Antibody Fv design against a Pseudomonadaceae DUF3509 domain-containing protein

Target sequence: MDGLHERLARLDPPVHHQLERRSDGLLIILIEPDHNARVSRLLKADDMREVEQVNLILLHAINELRRKGAQVPLDADTVLLTALPSGEVGAPG

Starting Fv: VH: QVQLVQSGAEVKKPGASVKVSCKAFGYTFTTYSIHWVRQAPGQGLEWVGWISPRKGITRYAQKFQGRVTMTRDTSISTAYMELSRLRSDDTAVYYCARLDIIDGYLAFDYWGQGTMVTVSS VL: DIQMTQSPSSVSASVGDRVTIACQASQSISDDLNWYQQRPGKAPQLLIYKASTLQSGVPSRFSGSGSGTDFTLTINSLQPEDFATYYCQQYDRSPFTFGGGTKLEIK

Folding the sequences together gives this model.
């Protein structure tokens, strides 16, 4: 039952993340600085209705980060959610 | 304050090599990559490549592959770019720039002053 | 590689004018677009990052907009120090390519 922020934090080291609230959704940002790889994905309100849709977006973001040459932790796909966030996103510190 | 200081101007003959240095001040050198960007006289900016100083990981633009080598010495917070088999069209100002992370976005927030490399017979 | 096309290549304008500079990417880069200002004889300086966010210390007469493939830089009420060359750059993926530049000259 970990939130999105807590799940994404498990990618560090070496993948940093940031969540940015926007008027049209929640922007997920992943950065692997050793390889200058960055991806972002906007989670729209419709995406946030189903955990499987959010997990698909996360998986595609991680795969794109790998295609850009990023070093991504083993088992990075284990950051997938088991339940939707309760409307709260953690702020990175 | 963050500052990048480059080595001085170079005059070279075709076929020679040049090595430009970029010394970083005011931040932890290993945190962010150093990128090299050149500008021929009267021309635009051209990305040459980058080095990530922590592990020495490099990426070069295709047109420089095989002629450019980027290195660093973390003990003196200095990045280097060496360009070999110089030709007259390598005449340019060569800049180093830091790729910073600003609010989760990438940007060249600090640039060196530039190093003029002139290749002439 | 992602190609960045700037237009116009040069523009003449007067102090107090409004100027708009365009930048187009060959494929979508979402908002991974920066603007740099280069004064004659100087290194480039970061002006705008993430398409529309002003770097610290940049005057509010500068603004950026766009996403995807089409981006603009707007300078309202030009000042003498604004006569420079402006470059866009994408940072969606390596190589982090630049536009060809737009030289802003005093009329």
């Amino acid at each position: 039952m970990d939130g999105l922020h807590e799940r994404l934090a498990r990618l560090d080291p070496p993948v940093h993340h940031q969540l940015e609230r926007r008027s049209d959704g929640l922007l997920i940002i992943l950065i692997e600085p050793d390889h200058n790889a960055r991806v972002s994905r906007l989670l729209k309100a419709d995406d946030m209705r189903e955990v499987e849709q959010v997990n698909l977006i996360l998986l595609h973001a991680i795969n794109e980060l790998r295609r850009k040459g990023a070093q991504v932790p083993l088992d990075a796909d284990t950051v997938l959610l088991t339940a939707l966030p309760s409307g709260e996103v953690g702020a990175p510190g | 304050q963050v500052q990048l200081v480059q080595s001085g101007a170079e005059v070279k003959k075709p076929g020679a090599s040049v090595k430009v240095s970029c010394k970083a001040f005011g931040y932890t050198f290993t945190t962010y990559s150093i990128h090299w960007v050149r500008q021929a006289p009267g021309q635009g900016l051209e990305w040459v490549g980058w080095i990530s100083p922590r592990k020495g990981i490099t990426r070069y633009a295709q047109k420089f592959q095989g002629r450019v080598t980027m290195t660093r010495d973390t003990s003196i917070s200095t990045a280097y770019m060496e360009l070999s088999r110089l030709r007259s069209d390598d005449t340019a100002v060569y800049y180093c720039a830091r790729l910073d992370i600003i609010d989760g976005y990438l940007a060249f927030d600090y640039w060196g002053q530039g190093t003029m490399v002139t290749v002439s017979s | 590689d992602i190609q960045m096309t700037q237009s116009p290549s040069s523009v003449s304008a007067s102090v107090g004018d409004r100027v708009t500079i365009a930048c187009q990417a060959s494929q979508s880069i979402s908002d991974d677009l920066n603007w740099y200002q280069q004064r004659p004889g100087k290194a480039p300086q970061l002006l705008i990052y993430k398409a529309s966010t002003l770097q610290s210390g940049v005057p509010s007469r500068f603004s950026g907009s766009g996403s995807g493939t089409d981006f603009t830089l707007t300078i309202n009420s030009l000042q003498p120090e604004d006569f420079a060359t402006y470059y866009c750059q994408q940072y969606d993926r390596s190589p982090f390519t630049f536009g060809g530049g737009t030289k802003l000259e005093i009329k």

The site centred on the target's Pro33-Asp34-His35 loop and the following strand, which carried Asn36 and Arg38. In the starting design, heavy-chain CDR-H2 met the loop, with Arg54 and Lys55 forming salt bridges to target Asp34. Target Asn36 lay among heavy-chain Ser33, Trp50 and Leu99 and light-chain Phe96, while CDR-H3 reached target Gln18, Ile31 and Arg38. Light-chain Asp31, Asp32 and Asp92 paired with target Arg22, Arg38 and Lys68, respectively.

All structures were computed, and every effect on binding was a judgment drawn from a predicted interface, not a measurement. Residues were numbered sequentially along each chain. Each mutant was built on the current lead, initially the starting Fv.

1. The predicted effect of light-chain D32N+Y91D on binding was detrimental. Light-chain Asp32 had formed a salt bridge with target Arg38, which light-chain Tyr91 only grazed. The pair moved a negative charge from CDR-L1 to CDR-L3, but without a reliable pose it was unclear whether the new carboxylate reached the arginine.

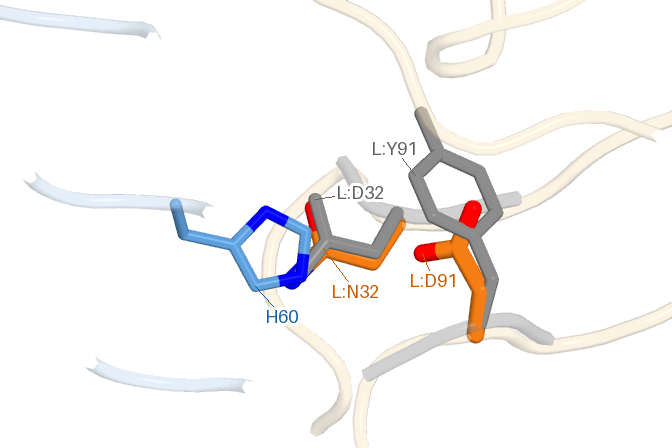
Light-chain D32N+Y91D near target His60, with the old binder overlaid on the new pose, old side chains gray, new ones orange and target residues blue. Here and below, any dashes link polar atoms that lie close in one sampled model; the text follows the consensus of the predictions, so the two can differ.

2. The modelled interface for heavy-chain K55D+D103Y with light-chain D31F+Y91K was far worse than that of the current lead. Heavy-chain Lys55 had paired with target Asp34, and light-chain Asp31 with target Arg22, while heavy-chain Asp103 bonded through its backbone. No dependable pose emerged. Losing two salt bridges and placing like charges near target Asp34 and Arg38 were plausible causes.

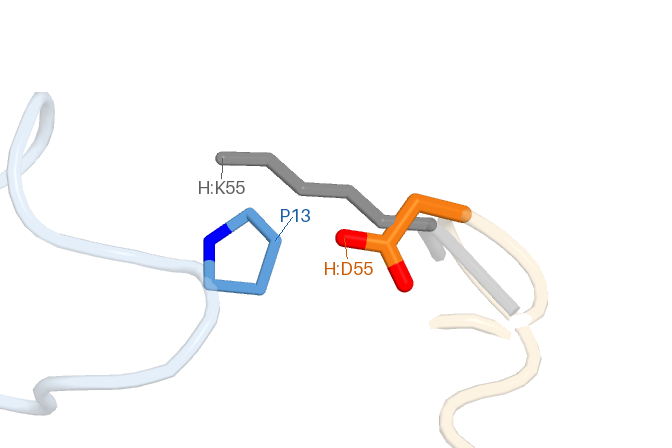
Heavy-chain K55D near target Pro13, with the old binder overlaid.

3. With heavy-chain Y105K, predicted binding weakened sharply. The tyrosine had hydrogen-bonded to target Glu20 and rested against target Ile29 and Arg38. The mutant could not be placed with confidence, but lysine probably lacked the ring's packing surface and brought a positive charge too near the arginine.

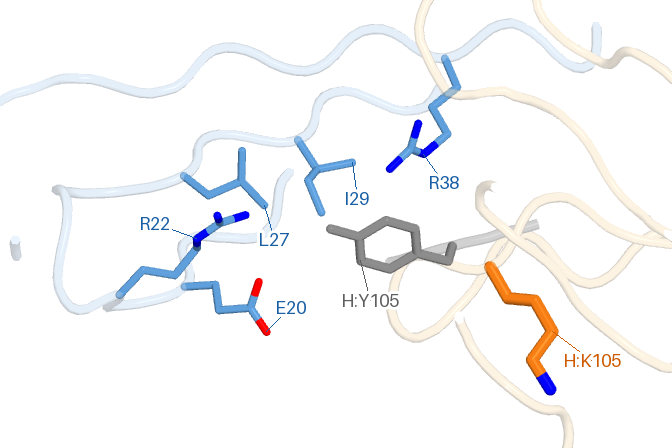
Heavy-chain Y105K with target Glu20, Ile29 and Arg38.

4. The computed effect of heavy-chain S33Y+R54N+I57R+L106H was strongly detrimental. The original residues had supplied, in order, a hydrogen bond to target Asn36, a salt bridge to Asp34, packing against Asp34 and His35, and packing against Arg38. With all three heavy-chain loops altered and the pose uncertain, no single mutation could be blamed.

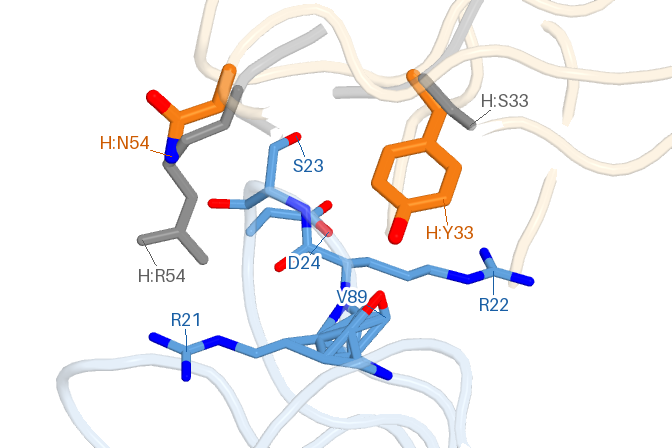
Heavy-chain S33Y+R54N near target Arg21, Arg22 and Asp24, with the old binder overlaid.

5. The interface for heavy-chain W50T+K55H was predicted to be much poorer than the current lead's. Heavy-chain Trp50 had covered target His35 and Asn36, and heavy-chain Lys55 had engaged target Asp34 and Gln71. The new contacts were unresolved, though a small threonine and a mostly neutral histidine seemed poor substitutes for a broad ring and a full charge.

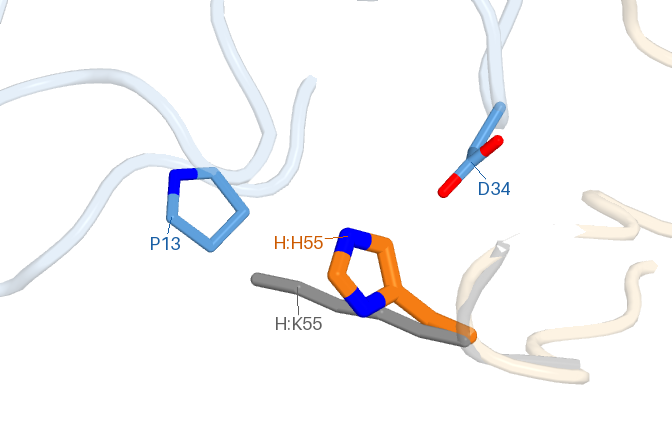
Heavy-chain K55H near target Pro13 and Asp34, with the old binder overlaid.

6. With light-chain D32N alone, modelled binding weakened greatly, and no trustworthy pose remained. Asparagine kept the aspartate's shape without its charge, implying that this design depended on the salt bridge to target Arg38. The milder loss in mutant 1 suggested that an aspartate at light-chain position 91 partly compensated.

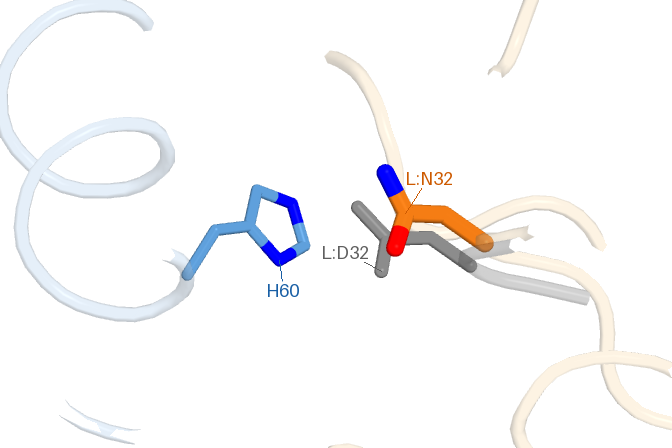
Light-chain D32N near target His60, with the old binder overlaid.

7. The expected effect of heavy-chain R54T+K55N+Y105Q with light-chain F96N was severely detrimental. Both positive partners of target Asp34 disappeared, as did aromatic rings that had lain against target Arg38 and Asn36. The complex was poorly defined, perhaps because neutral polar side chains replaced neither the charges nor the packing.

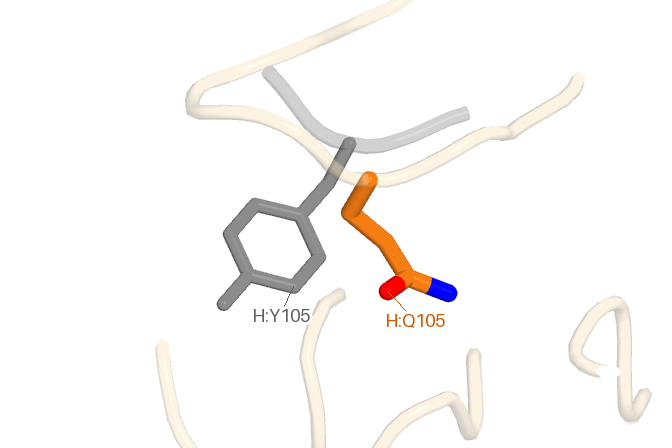
Heavy-chain Y105Q with the old binder overlaid and no target residue near enough to draw.

8. The predicted interface for heavy-chain L99N+I102E+D103N with light-chain D32N was better than that of the current lead, and this mutant replaced it. Heavy-chain Ile102 had made no steady contact, whereas Glu102 hydrogen-bonded to target His16 and, through the backbone, to target Gln18. The backbone bond at heavy-chain position 103 moved from target Gln18 to Arg38. Heavy-chain Asn99 only brushed target Asn36, where leucine had packed, and light-chain Asn32 made no lasting contact.

Elsewhere, heavy-chain His35 gained a hydrogen bond to target Asn36, heavy-chain Ile101 shifted from target Ile31 to Pro33, and heavy-chain Ser52 released target Asp34. This rearrangement may have made D32N tolerable, although the four contributions were not separated here.

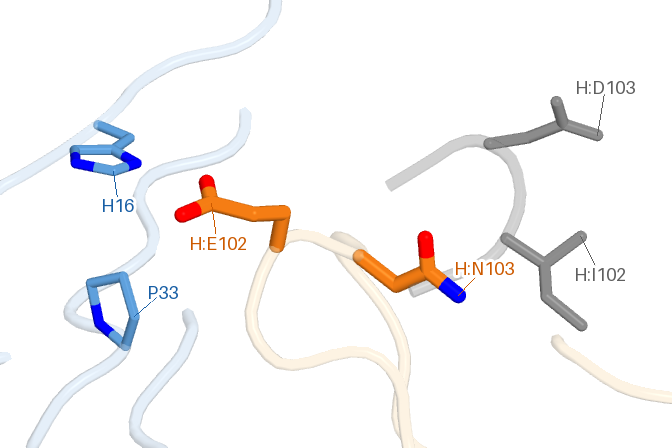
Heavy-chain I102E+D103N near target His16 and Pro33, with the old binder overlaid.

9. With heavy-chain G104R and light-chain D92P, computed binding fell steeply, leaving no credible pose. The glycine had sat lightly against target Gln18, Ile29, Ile31 and Arg38, where arginine probably met crowding and repulsion. The aspartate had held target Lys68 by a salt bridge and a backbone hydrogen bond. Proline removed the charge and may have distorted that backbone.

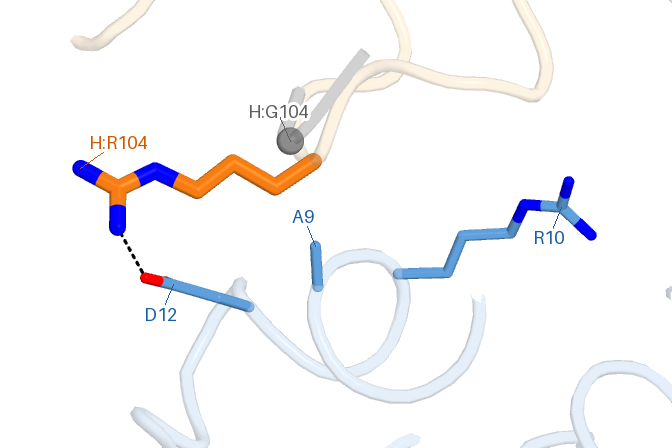
Heavy-chain G104R near target Ala9, Arg10 and Asp12, with the old binder overlaid.

10. The predicted effect of heavy-chain K55G+I57A was highly unfavorable. The lysine had packed against and paired with target Asp34, and the isoleucine had lain across target Asp34 and His35. Trimming both presumably stripped much of the support from that loop, though the resulting pose was unreliable.

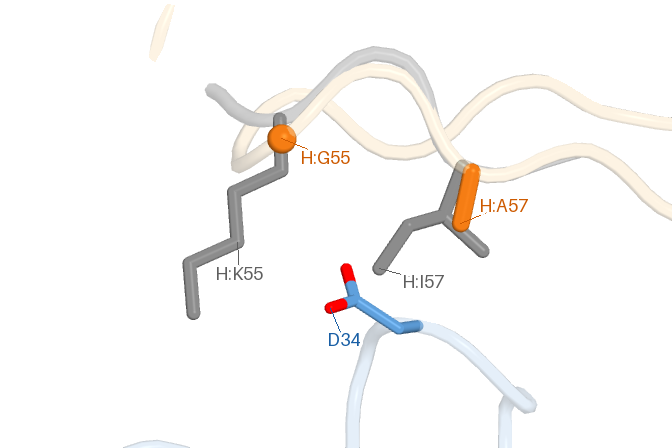
Heavy-chain K55G+I57A near target Asp34, with the old binder overlaid.

11. The modelled interface for the heavy-chain reversion N99L was far worse than the current lead's, with no well-defined pose. This isolated one mutation from mutant 8 and showed that Asn99 mattered in that background. Its faint contacts with target Asn36 and Arg38 did not explain so large a loss.

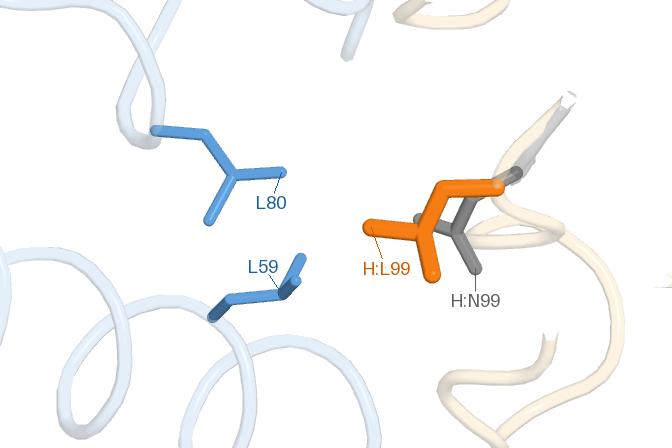
Heavy-chain N99L near target Leu59 and Leu80, with the old binder overlaid.

12. With heavy-chain N99T+E102R, binding was predicted to weaken greatly. The glutamate had bonded to target His16 and Gln18, and arginine reversed its charge and could not accept a side-chain hydrogen bond in the same way. The pose was uncertain, and losing heavy-chain Asn99 could equally have been responsible.

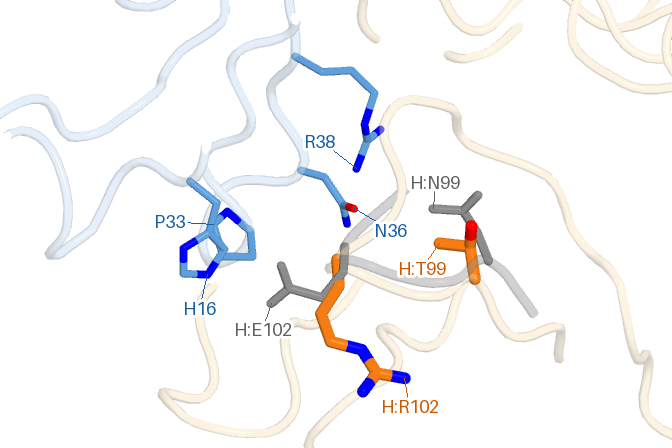
Heavy-chain N99T+E102R with target His16, Pro33, Asn36 and Arg38.

13. The computed effect of heavy-chain I101P+N103L was about neutral, and the current lead was kept. Proline packed against target Pro33 as isoleucine had, and leucine preserved the backbone bond to target Arg38, which probably accounted for the tolerance. Heavy-chain Glu102 traded its backbone bond to target Gln18 for packing against target Pro33.

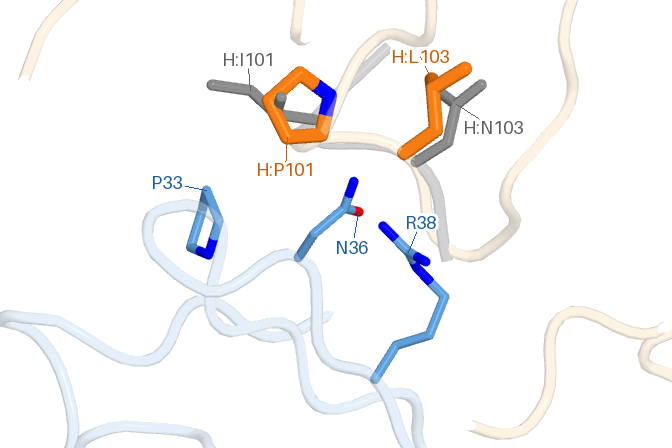
Heavy-chain I101P+N103L with target Pro33, Asn36 and Arg38.

14. The interface for heavy-chain S33N was predicted to surpass that of the current lead, and the mutation was carried forward. By this stage the serine only skimmed target Asn36. Asparagine hydrogen-bonded to it, while heavy-chain His35 lost its own bond to that residue. The longer side chain, able both to donate and to accept, apparently suited the target's amide better.

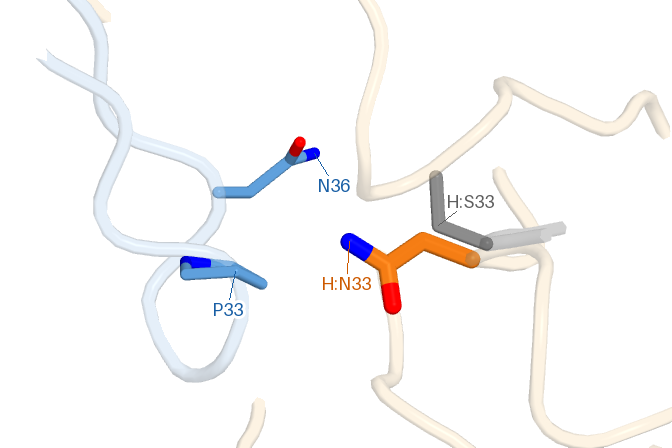
Heavy-chain S33N with target Pro33 and Asn36.

15. With heavy-chain I57N+E102L+L106E and light-chain D92Y, expected binding dropped sharply. Two hydrophobic side chains that had packed against target Asp34, His35 and Arg38 became polar, and the carboxylates serving target His16 and Lys68 were removed. Without a reliable pose, these losses could not be weighed against one another.

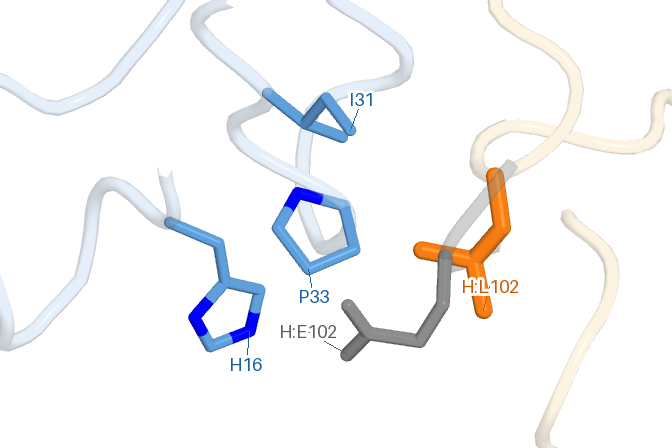
Heavy-chain E102L with target His16, Ile31 and Pro33.

16. The modelled effect of heavy-chain Y32A was strongly detrimental, although neither side chain steadily touched the target. Heavy-chain Glu102 lost its hydrogen bond to target His16, while heavy-chain Asn33, His35 and Tyr105 gained bonds to target Pro33, Asn36 and Glu20, respectively. The contacts alone did not explain the decline. The tyrosine may have helped brace the neighbouring binding loops.

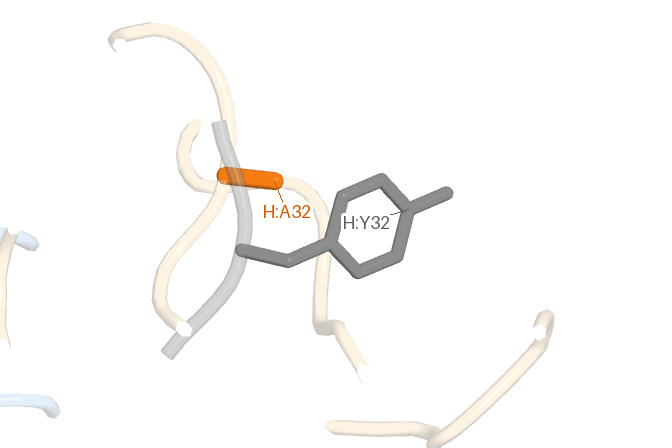
Heavy-chain Y32A, with no target residue near enough to draw.

17. The predicted interface for heavy-chain W50Y+L106H was much worse than that of the current lead, and its geometry was unresolved. Tyrosine offered less surface than the tryptophan that had covered target His35 and Asn36, and histidine was more polar than the leucine beside target Arg38. Either could have loosened the packing.

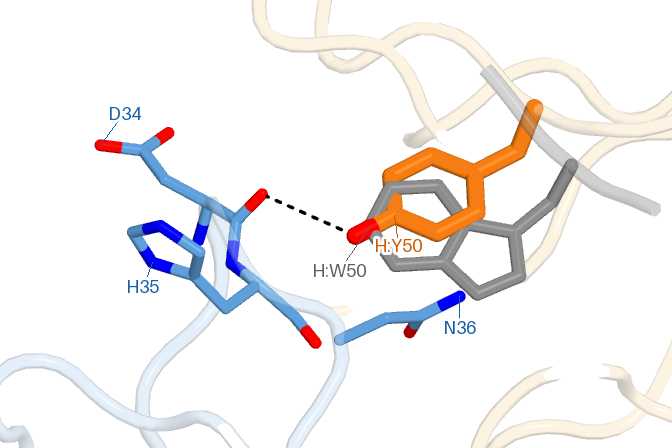
Heavy-chain W50Y with target Asp34, His35 and Asn36.

18. With light-chain D31S+Y91D, predicted binding improved, and the mutant became the current lead. Light-chain Asp91 formed a salt bridge with target Arg38 where tyrosine had made no steady contact, while light-chain position 31 was unengaged before and after. Heavy-chain Asn33 added a bond to the target Pro33 backbone and packing against target Asn36, to which heavy-chain His35 bonded again. Heavy-chain Glu102 and Asn103 lost their backbone bonds to target Gln18 and Arg38. Restoring a charged partner for the arginine was the likeliest explanation, though Y91D was never tested alone.

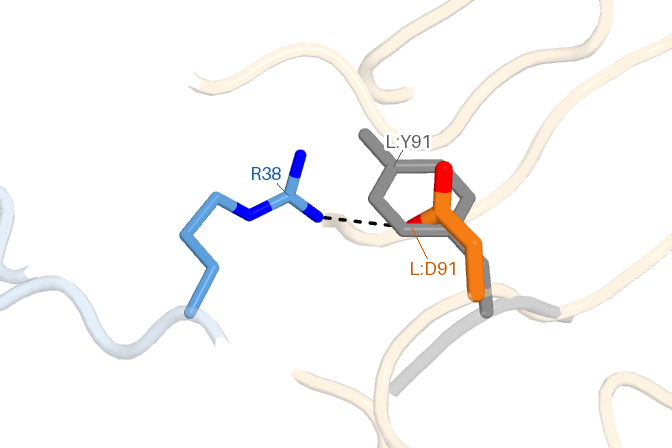
Light-chain Y91D with target Arg38.

Mutant 18 was the best design overall, with a confidently modelled interface predicted to be far better than the starting one. It carried heavy-chain S33N+L99N+I102E+D103N and light-chain D31S+D32N+Y91D.

Final Fv: VH: QVQLVQSGAEVKKPGASVKVSCKAFGYTFTTYNIHWVRQAPGQGLEWVGWISPRKGITRYAQKFQGRVTMTRDTSISTAYMELSRLRSDDTAVYYCARNDIENGYLAFDYWGQGTMVTVSS VL: DIQMTQSPSSVSASVGDRVTIACQASQSISSNLNWYQQRPGKAPQLLIYKASTLQSGVPSRFSGSGSGTDFTLTINSLQPEDFATYYCQQDDRSPFTFGGGTKLEIK

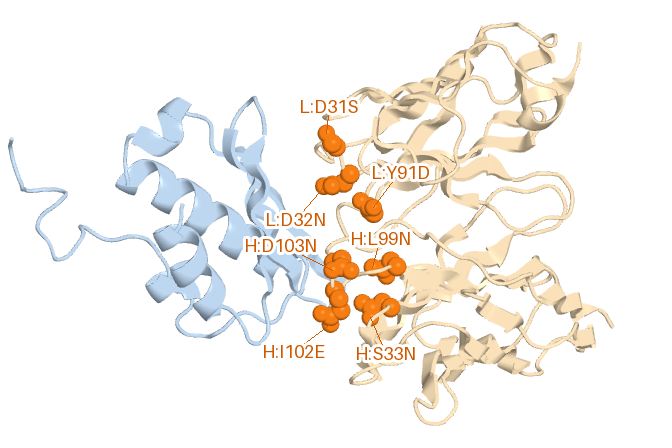
The final complex, with the target pale blue, the binder pale orange and side chains that differ from the start as orange spheres.

The predictions favored a polar pocket around target Asn36, with heavy-chain Asn33, His35 and Asn99 supplying hydrogen bonds beside the broad ring of heavy-chain Trp50. Both asparagines were supported by single mutations. Target Asp34 was best met by positive side chains at heavy-chain positions 54 and 55, with hydrophobic packing from position 57. Target Arg38 suited a nearby carboxylate, ultimately light-chain Asp91, together with light-chain Asn32 and heavy-chain Leu106. Acidic residues at heavy-chain position 102 and light-chain position 92 served target His16 and Lys68.

Heavy-chain positions 101 and 103 tolerated replacements that kept their packing and backbone contacts. The predictions disfavored lysine in place of heavy-chain Tyr105 and truncation of heavy-chain Tyr32, despite the latter's lack of direct contact. On the weaker evidence of combined mutations, they also argued against removing charge or bulk from CDR-H2, enlarging heavy-chain Gly104, or adding positive charge near target Arg38.